An arginine on a helix of the target, a bacterial DUF7768 domain-containing protein, sits at the heart of this site, where the starting nanobody surrounds it with aromatic rings and a glutamate. All structures and outcomes here are computed rather than measured, with the effect of each substitution inferred from how favorably a predicted interface is rated.

Target sequence: MKRIFVCSPFAGDIARNVKVAEALCRRVMRNGHAPFAPHLLYPTFTDDSVPEQRETGIACGLAYMECCDEVWAFTGNGISSGMRLELDRAGQLGKPILEIAEV

Starting nanobody: EVQLVESGGGLVQPGGSLTLSCAASGSVSSIYSMAWYRQAPGKKRELVAEIFSSGVTIYMDSVKGRFTISRDNAKNSVYLQMNSLRAEDTAVYYCAAFTFDGHFDVTEHWGQGTLVTVSS

Computed backbone of the complex, before any changes:
């Protein structure tokens, strides 16, 4: 079972973006892998609208990316600023990136 | 402060090719990715391709296999090789650069745009 970092938008239309992230996580699980979606986790106990708390949440997600085998990125709605940071880090870590246009 | 200068736009027939260039100057050491966006009349500006300093590339589906983004780090320049051009590729193409401020905030820098017209 591979550990998959789920990279998709959060800020903006949060309700829509959460639904997309959940669908991507279900797709990861249907493929026999373990999803990690920091943007579904950290906002449950941090306020993403407070800059310092958003920064901490991003940093926590990036720390756990080191333990992931791959990054699966939903790029169908563009690339958010948070996604850019995650994609850059994934490249630095040499993690395979799977682009997903539709969920 | 980052300045972006685009070039290479023009009129081309369907099936033809163009290469867009974008040179960055100013405070370029903090750029961690560069991208091409496009905006057709009456449509929203959309990402075409992005390249990160790590070498990671991201493409929109409609251009995969036809467009190639590349970067020359020594010149702080990004290029978009556009092949097999179609009428729907007609748009103003904008270069963008994204800089990191150390607080996980991304600052966007935009060029003035270069027009690509695909027409018989």
């Amino acid at each position: 079972m591979k550990r998959i970092f789920v990279c998709s938008p959060f800020a903006g239309d949060i309700a829509r973006n959460v639904k997309v992230a959940e669908a991507l996580c279900r797709r990861v699980m249907r493929n026999g892998h373990a999803p990690f979606a920091p943007h579904l986790l950290y906002p449950t106990f941090t306020d993403d609208s407070v800059p310092e708390q958003r920064e901490t949440g991003i940093a926590c997600g990036l720390a756990y990316m080191e333990c992931c085998d791959e990054v699966w990125a939903f790029t169908g709605n563009g690339i958010s600023s948070g996604m850019r940071l995650e994609l850059d880090r994934a490249g630095q870590l040499g993690k395979p990136i799977l682009e997903i246009a539709e969920v | 402060e980052v300045q972006l200068v685009e070039s290479g736009g023009g009129l081309v027939q369907p099936g033809g090719s163009l290469t867009l260039s974008c040179a960055a100057s100013g405070s370029v050491s903090s750029i961690y990715s560069m991208a091409w966006y496009r905006q057709a009349p009456g449509k929203k500006r959309e990402l075409v391709a992005e390249i990160f300093s790590s070498g990671v590339t991201i493409y929109m589906d409609s251009v995969k296999g036809r467009f190639t983004i590349s970067r020359d780090n020594a010149k702080n320049s990004v290029y978009l090789q556009m092949n097999s051009l179609r009428a729907e590729d007609t748009a103003v193409y904008y270069c963008a650069a994204f800089t990191f401020d150390g607080h996980f905030d991304v600052t966007e820098h935009w060029g003035q745009g270069t027009l690509v017209t695909v027409s018989s």

That arginine is target R84. Numbering runs sequentially along each chain and follows no antibody scheme. Each variant is made from the current lead and compared with it, beginning with the starting design.

## Position 58

With I to K at position 58, in CDR2, the nanobody is predicted to bind far more weakly. The isoleucine rests against target T75, I79, L87 and E99, whereas the lysine variant cannot be placed reliably. Partly burying a charge probably costs more than nearby E99 can repay.

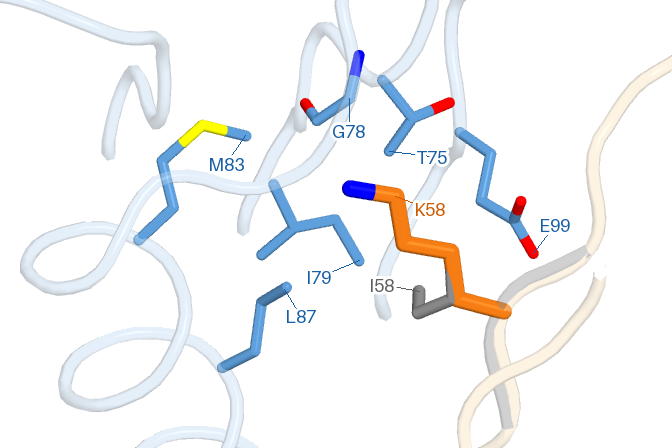
I to K at position 58, overlaid on the lead's pose, with the old side chain gray, the new one orange and target residues, including I79, L87 and E99, blue. Here and below, any dashes link polar atoms that lie close in one sampled model; a bond that most other predictions lack is treated as absent in the text.

## Positions 53 and 98

Pairing S to Y at position 53 with F to W at position 98 comes out far behind in the prediction. In the lead, S53 of CDR2 grazes target D88 and F98 of CDR3 lies against target R84. The new pose is uncertain, and either larger side chain could crowd that helix.

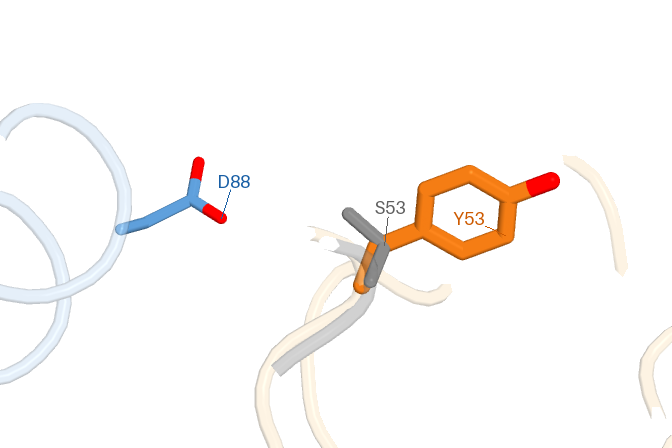
S to Y at position 53 beside target D88, overlaid on the lead's pose.

## Positions 57 and 58

T to R at position 57 and I to H at position 58 together give much weaker predicted binding. T57 only brushes target E99, so suspicion falls on the polar histidine replacing a hydrophobic contact with target I79 and L87. No dependable pose emerges to check this.

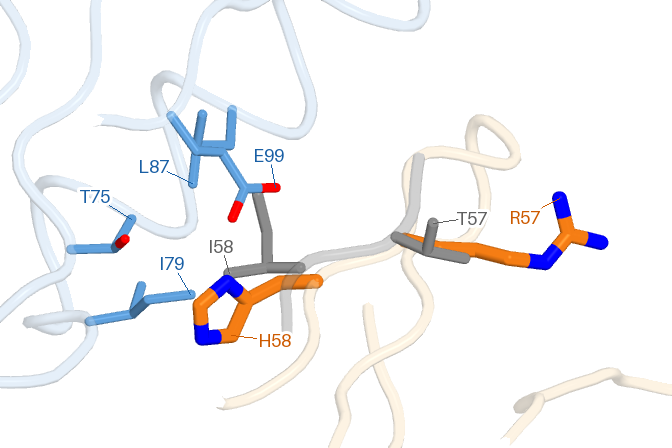
T to R at position 57 and I to H at position 58, with target T75, I79, L87 and E99.

## Positions 50 and 105

The variant carrying E to Y at position 50 and D to I at position 105 falls far behind in the prediction. Both acids form salt bridges, E50 in CDR2 with target R84 and D105 in CDR3 with target R54. Neutral replacements cannot keep these pairings, which may be why the complex is poorly defined.

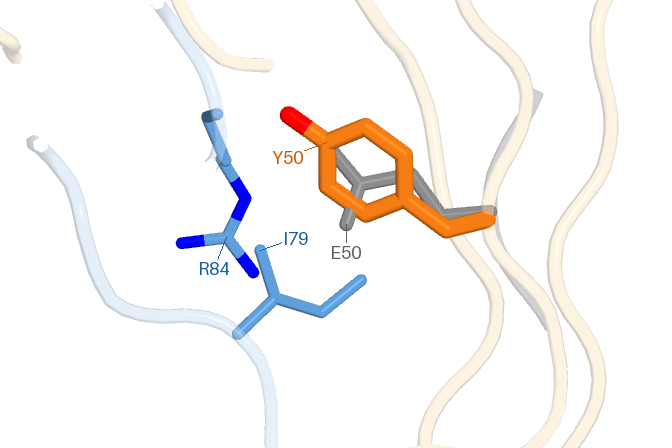
E to Y at position 50 near target I79 and R84, superposed on the lead.

## Positions 32 and 52

Y to K at position 32, with F to Q at position 52, is predicted to bind much more weakly. Y32 in CDR1 and F52 in CDR2 both lean on target R84 and D88. The variant has no settled placement, plausibly because it removes both rings and brings a positive charge near the arginine.

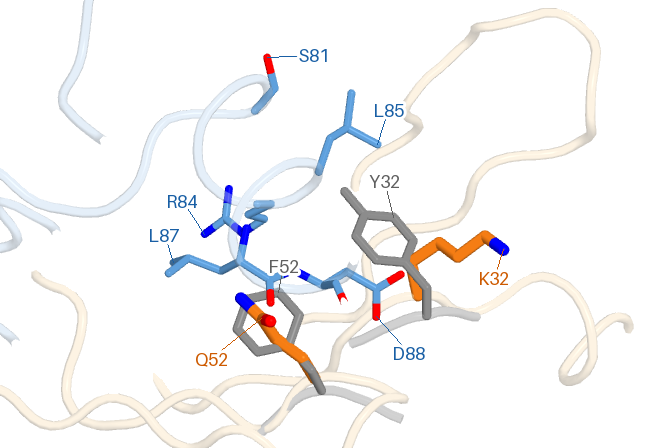
Y to K at position 32 and F to Q at position 52, superposed near target R84 and D88.

## Position 50

On its own, E to Q at position 50 puts the design far behind in the prediction. Glutamine keeps roughly the shape of glutamate but cannot form its salt bridge with target R84, and the pose becomes unreliable. This points to the charge itself as what matters.

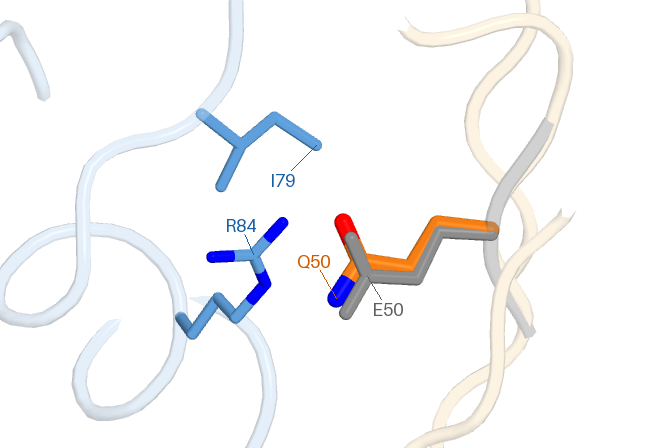
E to Q at position 50, overlaid beside target I79 and R84.

## Positions 50 and 53

E to Y at position 50, now joined by S to N at position 53, is predicted to bind far more weakly. There is no trustworthy pose to inspect. Losing the charge opposite target R84 would probably suffice, so the effect of asparagine near target D88 remains unknown.

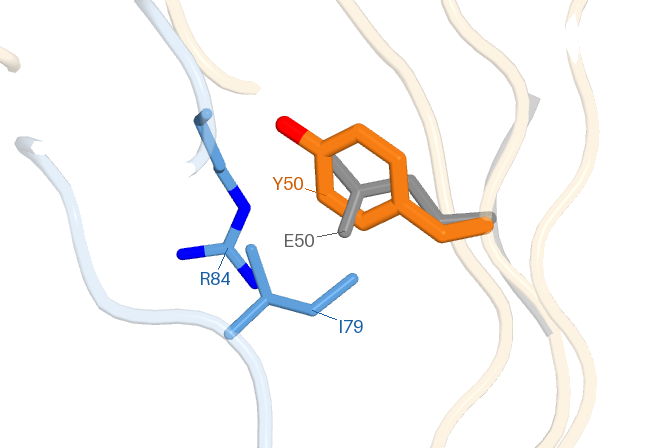
E to Y at position 50, laid onto the lead's pose by target I79 and R84.

## Positions 56 and 103

Predicted binding weakens sharply with V to L at position 56 and H to I at position 103. V56 in CDR2 touches target I97, and H103 in CDR3 lies against target E55. Leucine may be too long, or isoleucine a poor partner for the acid, but the uncertain pose cannot tell us which.

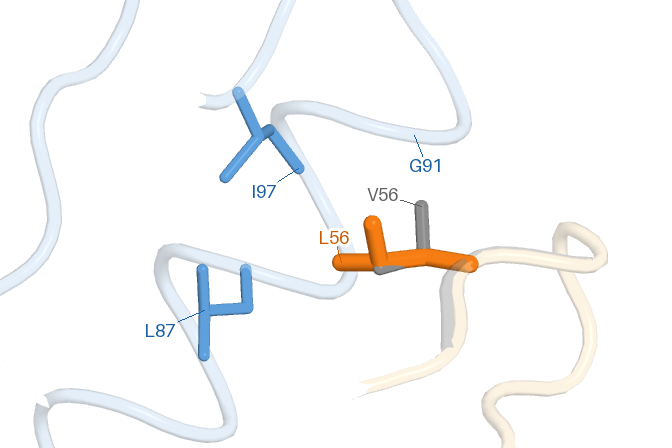
V to L at position 56, superposed near target L87, G91 and I97.

## Position 100

F to W at position 100, in CDR3, comes out behind in the prediction, though less severely than the preceding variants. The phenylalanine covers target L85. With tryptophan the placement is doubtful, perhaps because the broader ring fits this surface less well.

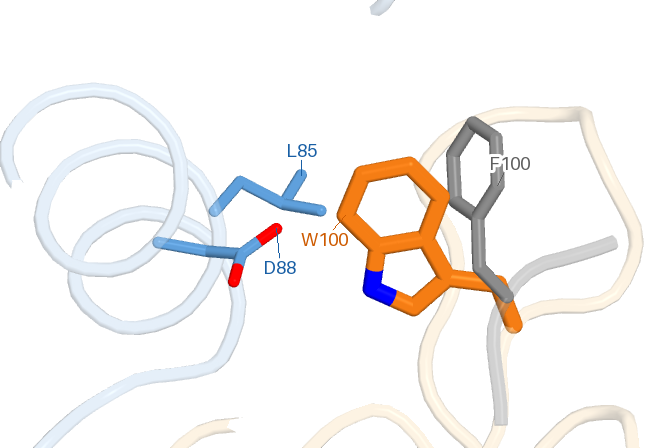
F to W at position 100, with target L85 and D88.

## Positions 52 and 53

Combining F to R at position 52 with S to A at position 53 leaves the nanobody far behind in the prediction. A positive side chain replaces the ring lying on target R84, and a hydroxyl near target D88 disappears. Repulsion between the arginines could contribute, although the new contacts are unresolved.

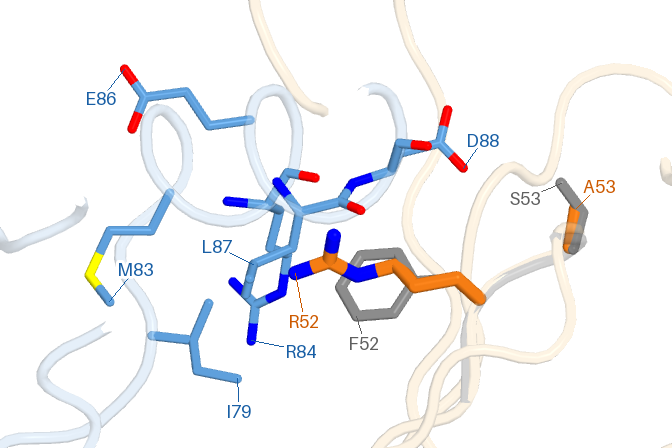
F to R at position 52 and S to A at position 53, overlaid near target R84, L87 and D88.

## Position 58 again

The substitution I to V at position 58 is predicted to make binding far weaker. Valine is just one carbon smaller, yet the nanobody no longer docks convincingly. Hydrophobic character alone seems insufficient, and isoleucine's reach toward target T75, I79 and L87 may be needed too.

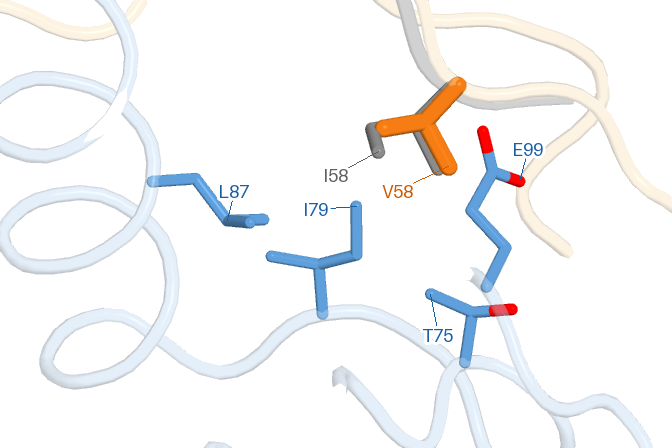
I to V at position 58, among target T75, I79, L87 and E99.

## Positions 52 and 57

F to L at position 52 plus T to R at position 57 trails far behind in the prediction. Leucine lacks the flat face that F52 offers target R84, while the new arginine adds bulk and charge near target E99. Either could account for the ill-defined complex.

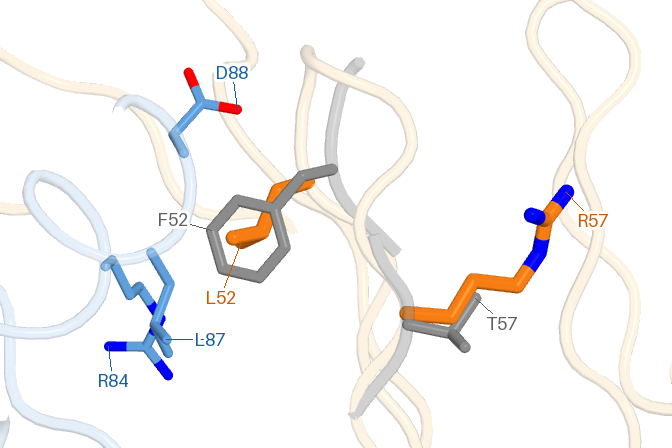
F to L at position 52 and T to R at position 57, with target R84, L87 and D88.

## Position 52

Made alone, F to G at position 52 gives a variant predicted to bind much more weakly. Glycine leaves no side chain to meet target R84, L87 and D88, and no clear binding mode remains. The lost ring is the likely cause, perhaps compounded by a looser CDR2.

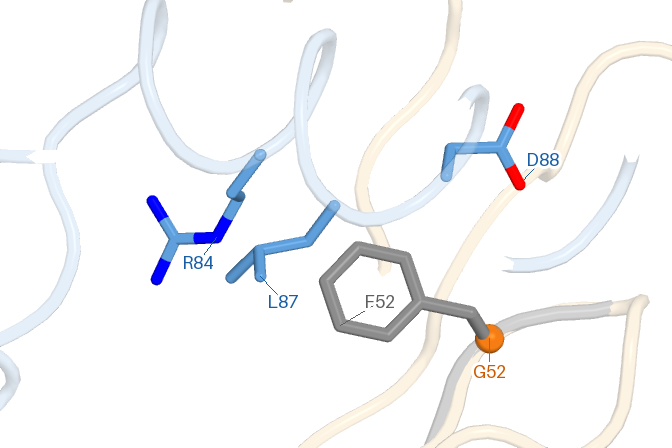
F to G at position 52, superposed by target R84, L87 and D88.

## Position 50 again

E to W at position 50 lands far behind in the prediction. Tryptophan offers ample surface but no charge to pair with target R84, and its placement is uncertain. As with glutamine and tyrosine, the missing carboxylate is the simplest explanation.

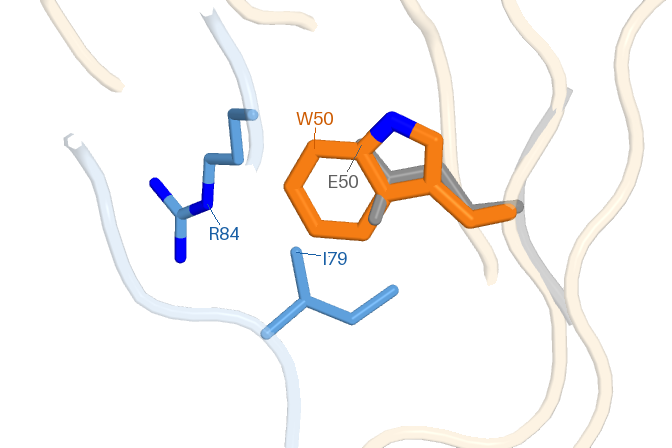
E to W at position 50, with target I79 and R84.

## Positions 102 and 105

G to P at position 102 with D to E at position 105 comes out ahead in the prediction, and both CDR3 substitutions are carried forward. P102 lightly touches target E55, where glycine made no lasting contact. E105 keeps the salt bridge to target R54, while the backbone hydrogen bond from binder Y59 to target E99 is lost. Proline may stiffen the loop, or the longer acid may reach its partner more comfortably, but their shares cannot be separated.

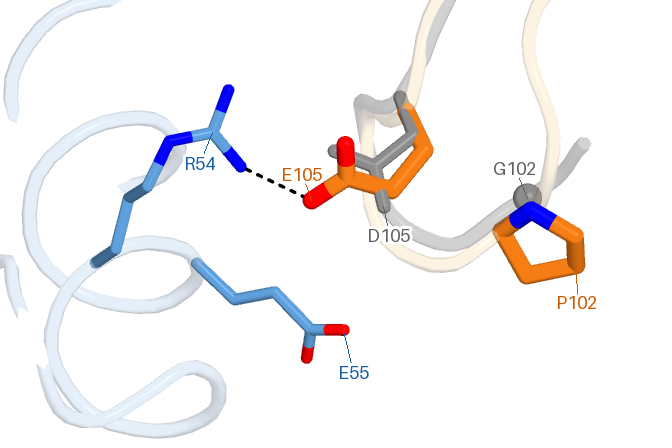
G to P at position 102 and D to E at position 105, with target R54 and E55.

## Position 34

With M to V at position 34, in CDR1, the nanobody is predicted to bind far more tightly and becomes the current lead. Neither residue makes a persistent contact with the target. However, binder S54 gains backbone and side-chain hydrogen bonds to target D88 and now meets target Q92. Position 34 usually points into a nanobody's core, so valine may act indirectly by adjusting how the loops sit.

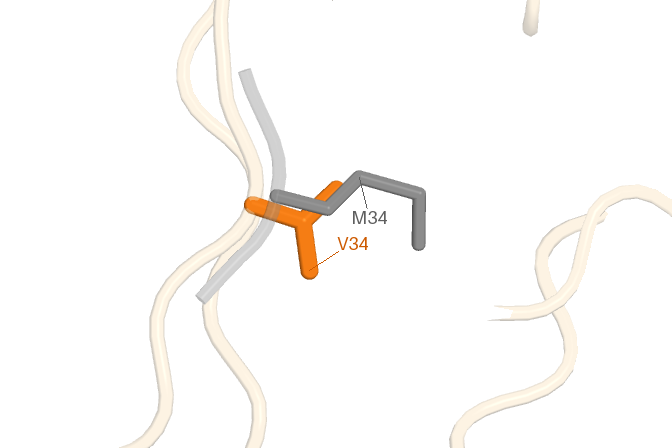
M to V at position 34, with no target residue close enough to draw.

## Positions 104 and 106

F to I at position 104 and V to G at position 106, both in CDR3, drop the variant far behind the current lead in the prediction. F104 nestles among target E55, I58, A59, L62 and L85, with its backbone hydrogen-bonded to target R54, and V106 touches target S81. Neither replacement keeps a stable contact, and binder Y32, I58 and F100 lose some packing, although binder S54 gains a hydrogen bond to the backbone of target D88. Vacating the ring's hydrophobic pocket is probably the larger cost, but this pair does not isolate it.

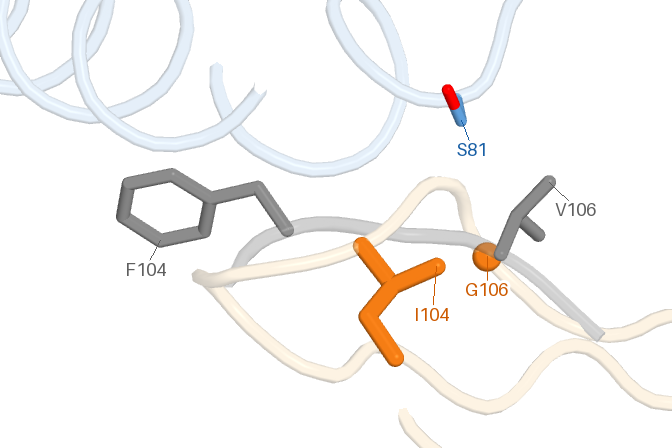
F to I at position 104 and V to G at position 106 near target S81, with the lead laid onto the new pose.

## Positions 32 and 57

Y to S at position 32, together with T to I at position 57, is predicted to bind more tightly, and both substitutions join the current lead. Where tyrosine rested on target L85 and D88, serine makes a hydrogen bond to D88. I57 only skims target E99, as threonine did. The new bond is an appealing explanation, though isoleucine could also help by supporting the local strand.

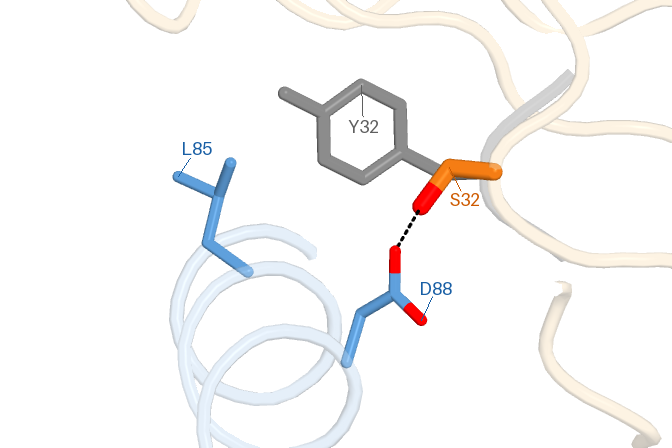
Y to S at position 32, with target L85 and D88.

## Position 104

F to Y at position 104 comes out about level in the prediction, so the current lead keeps phenylalanine. Tyrosine preserves the backbone hydrogen bond to target R54 and sits among the same target residues. The added hydroxyl appears to be tolerated without contributing much.

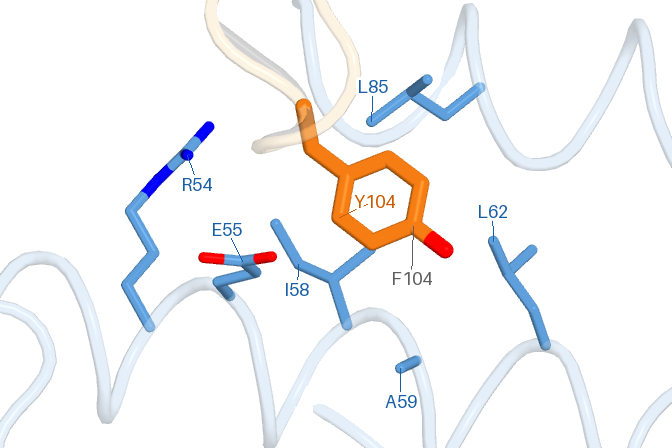
F to Y at position 104, with target R54, E55, I58, A59, L62 and L85.

## The resulting design

The best design overall carries S32, V34, I57, P102 and E105. It is predicted to bind far more tightly than the start, and its interface is modelled with confidence.

Final sequence: EVQLVESGGGLVQPGGSLTLSCAASGSVSSISSVAWYRQAPGKKRELVAEIFSSGVIIYMDSVKGRFTISRDNAKNSVYLQMNSLRAEDTAVYYCAAFTFDPHFEVTEHWGQGTLVTVSS

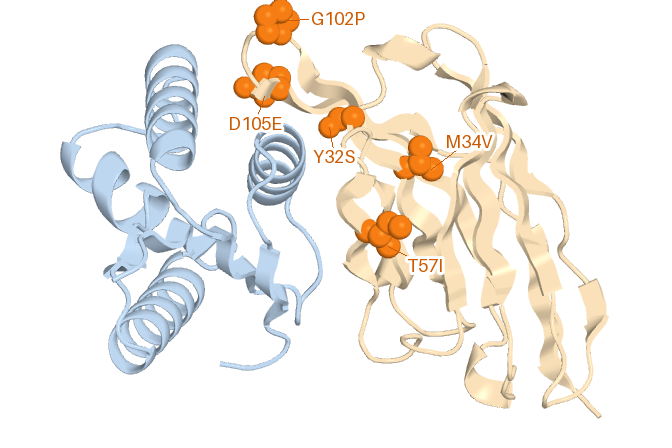
The whole final complex, with the target pale blue, the binder pale orange and side chains that differ from the start as orange spheres.

## What this target wants

The predictions favor a binder that meets target R84 with both charge and aromatic surface. Binder E50 supplies the salt bridge, Y37 adds a hydrogen bond, and F52, F98 and F100 gather around the arginine. Next door, target D88 is well served by small hydrogen-bond donors, the binder's serines at 32, 53 and 54.

On one flank, the modelled interface favors isoleucine at binder position 58 against target T75 and I79, with binder K64 pairing with target E99. On the other, it favors phenylalanine or tyrosine at 104 among target I58, L62 and L85, and an acid at 105 facing target R54. Behind the contact surface, valine is strongly preferred to methionine at binder position 34.

The predictions argue against neutralizing position 50, removing the ring at 52, shortening or charging 58, and enlarging 100 to tryptophan. They also disfavor trimming 104 and 106 together.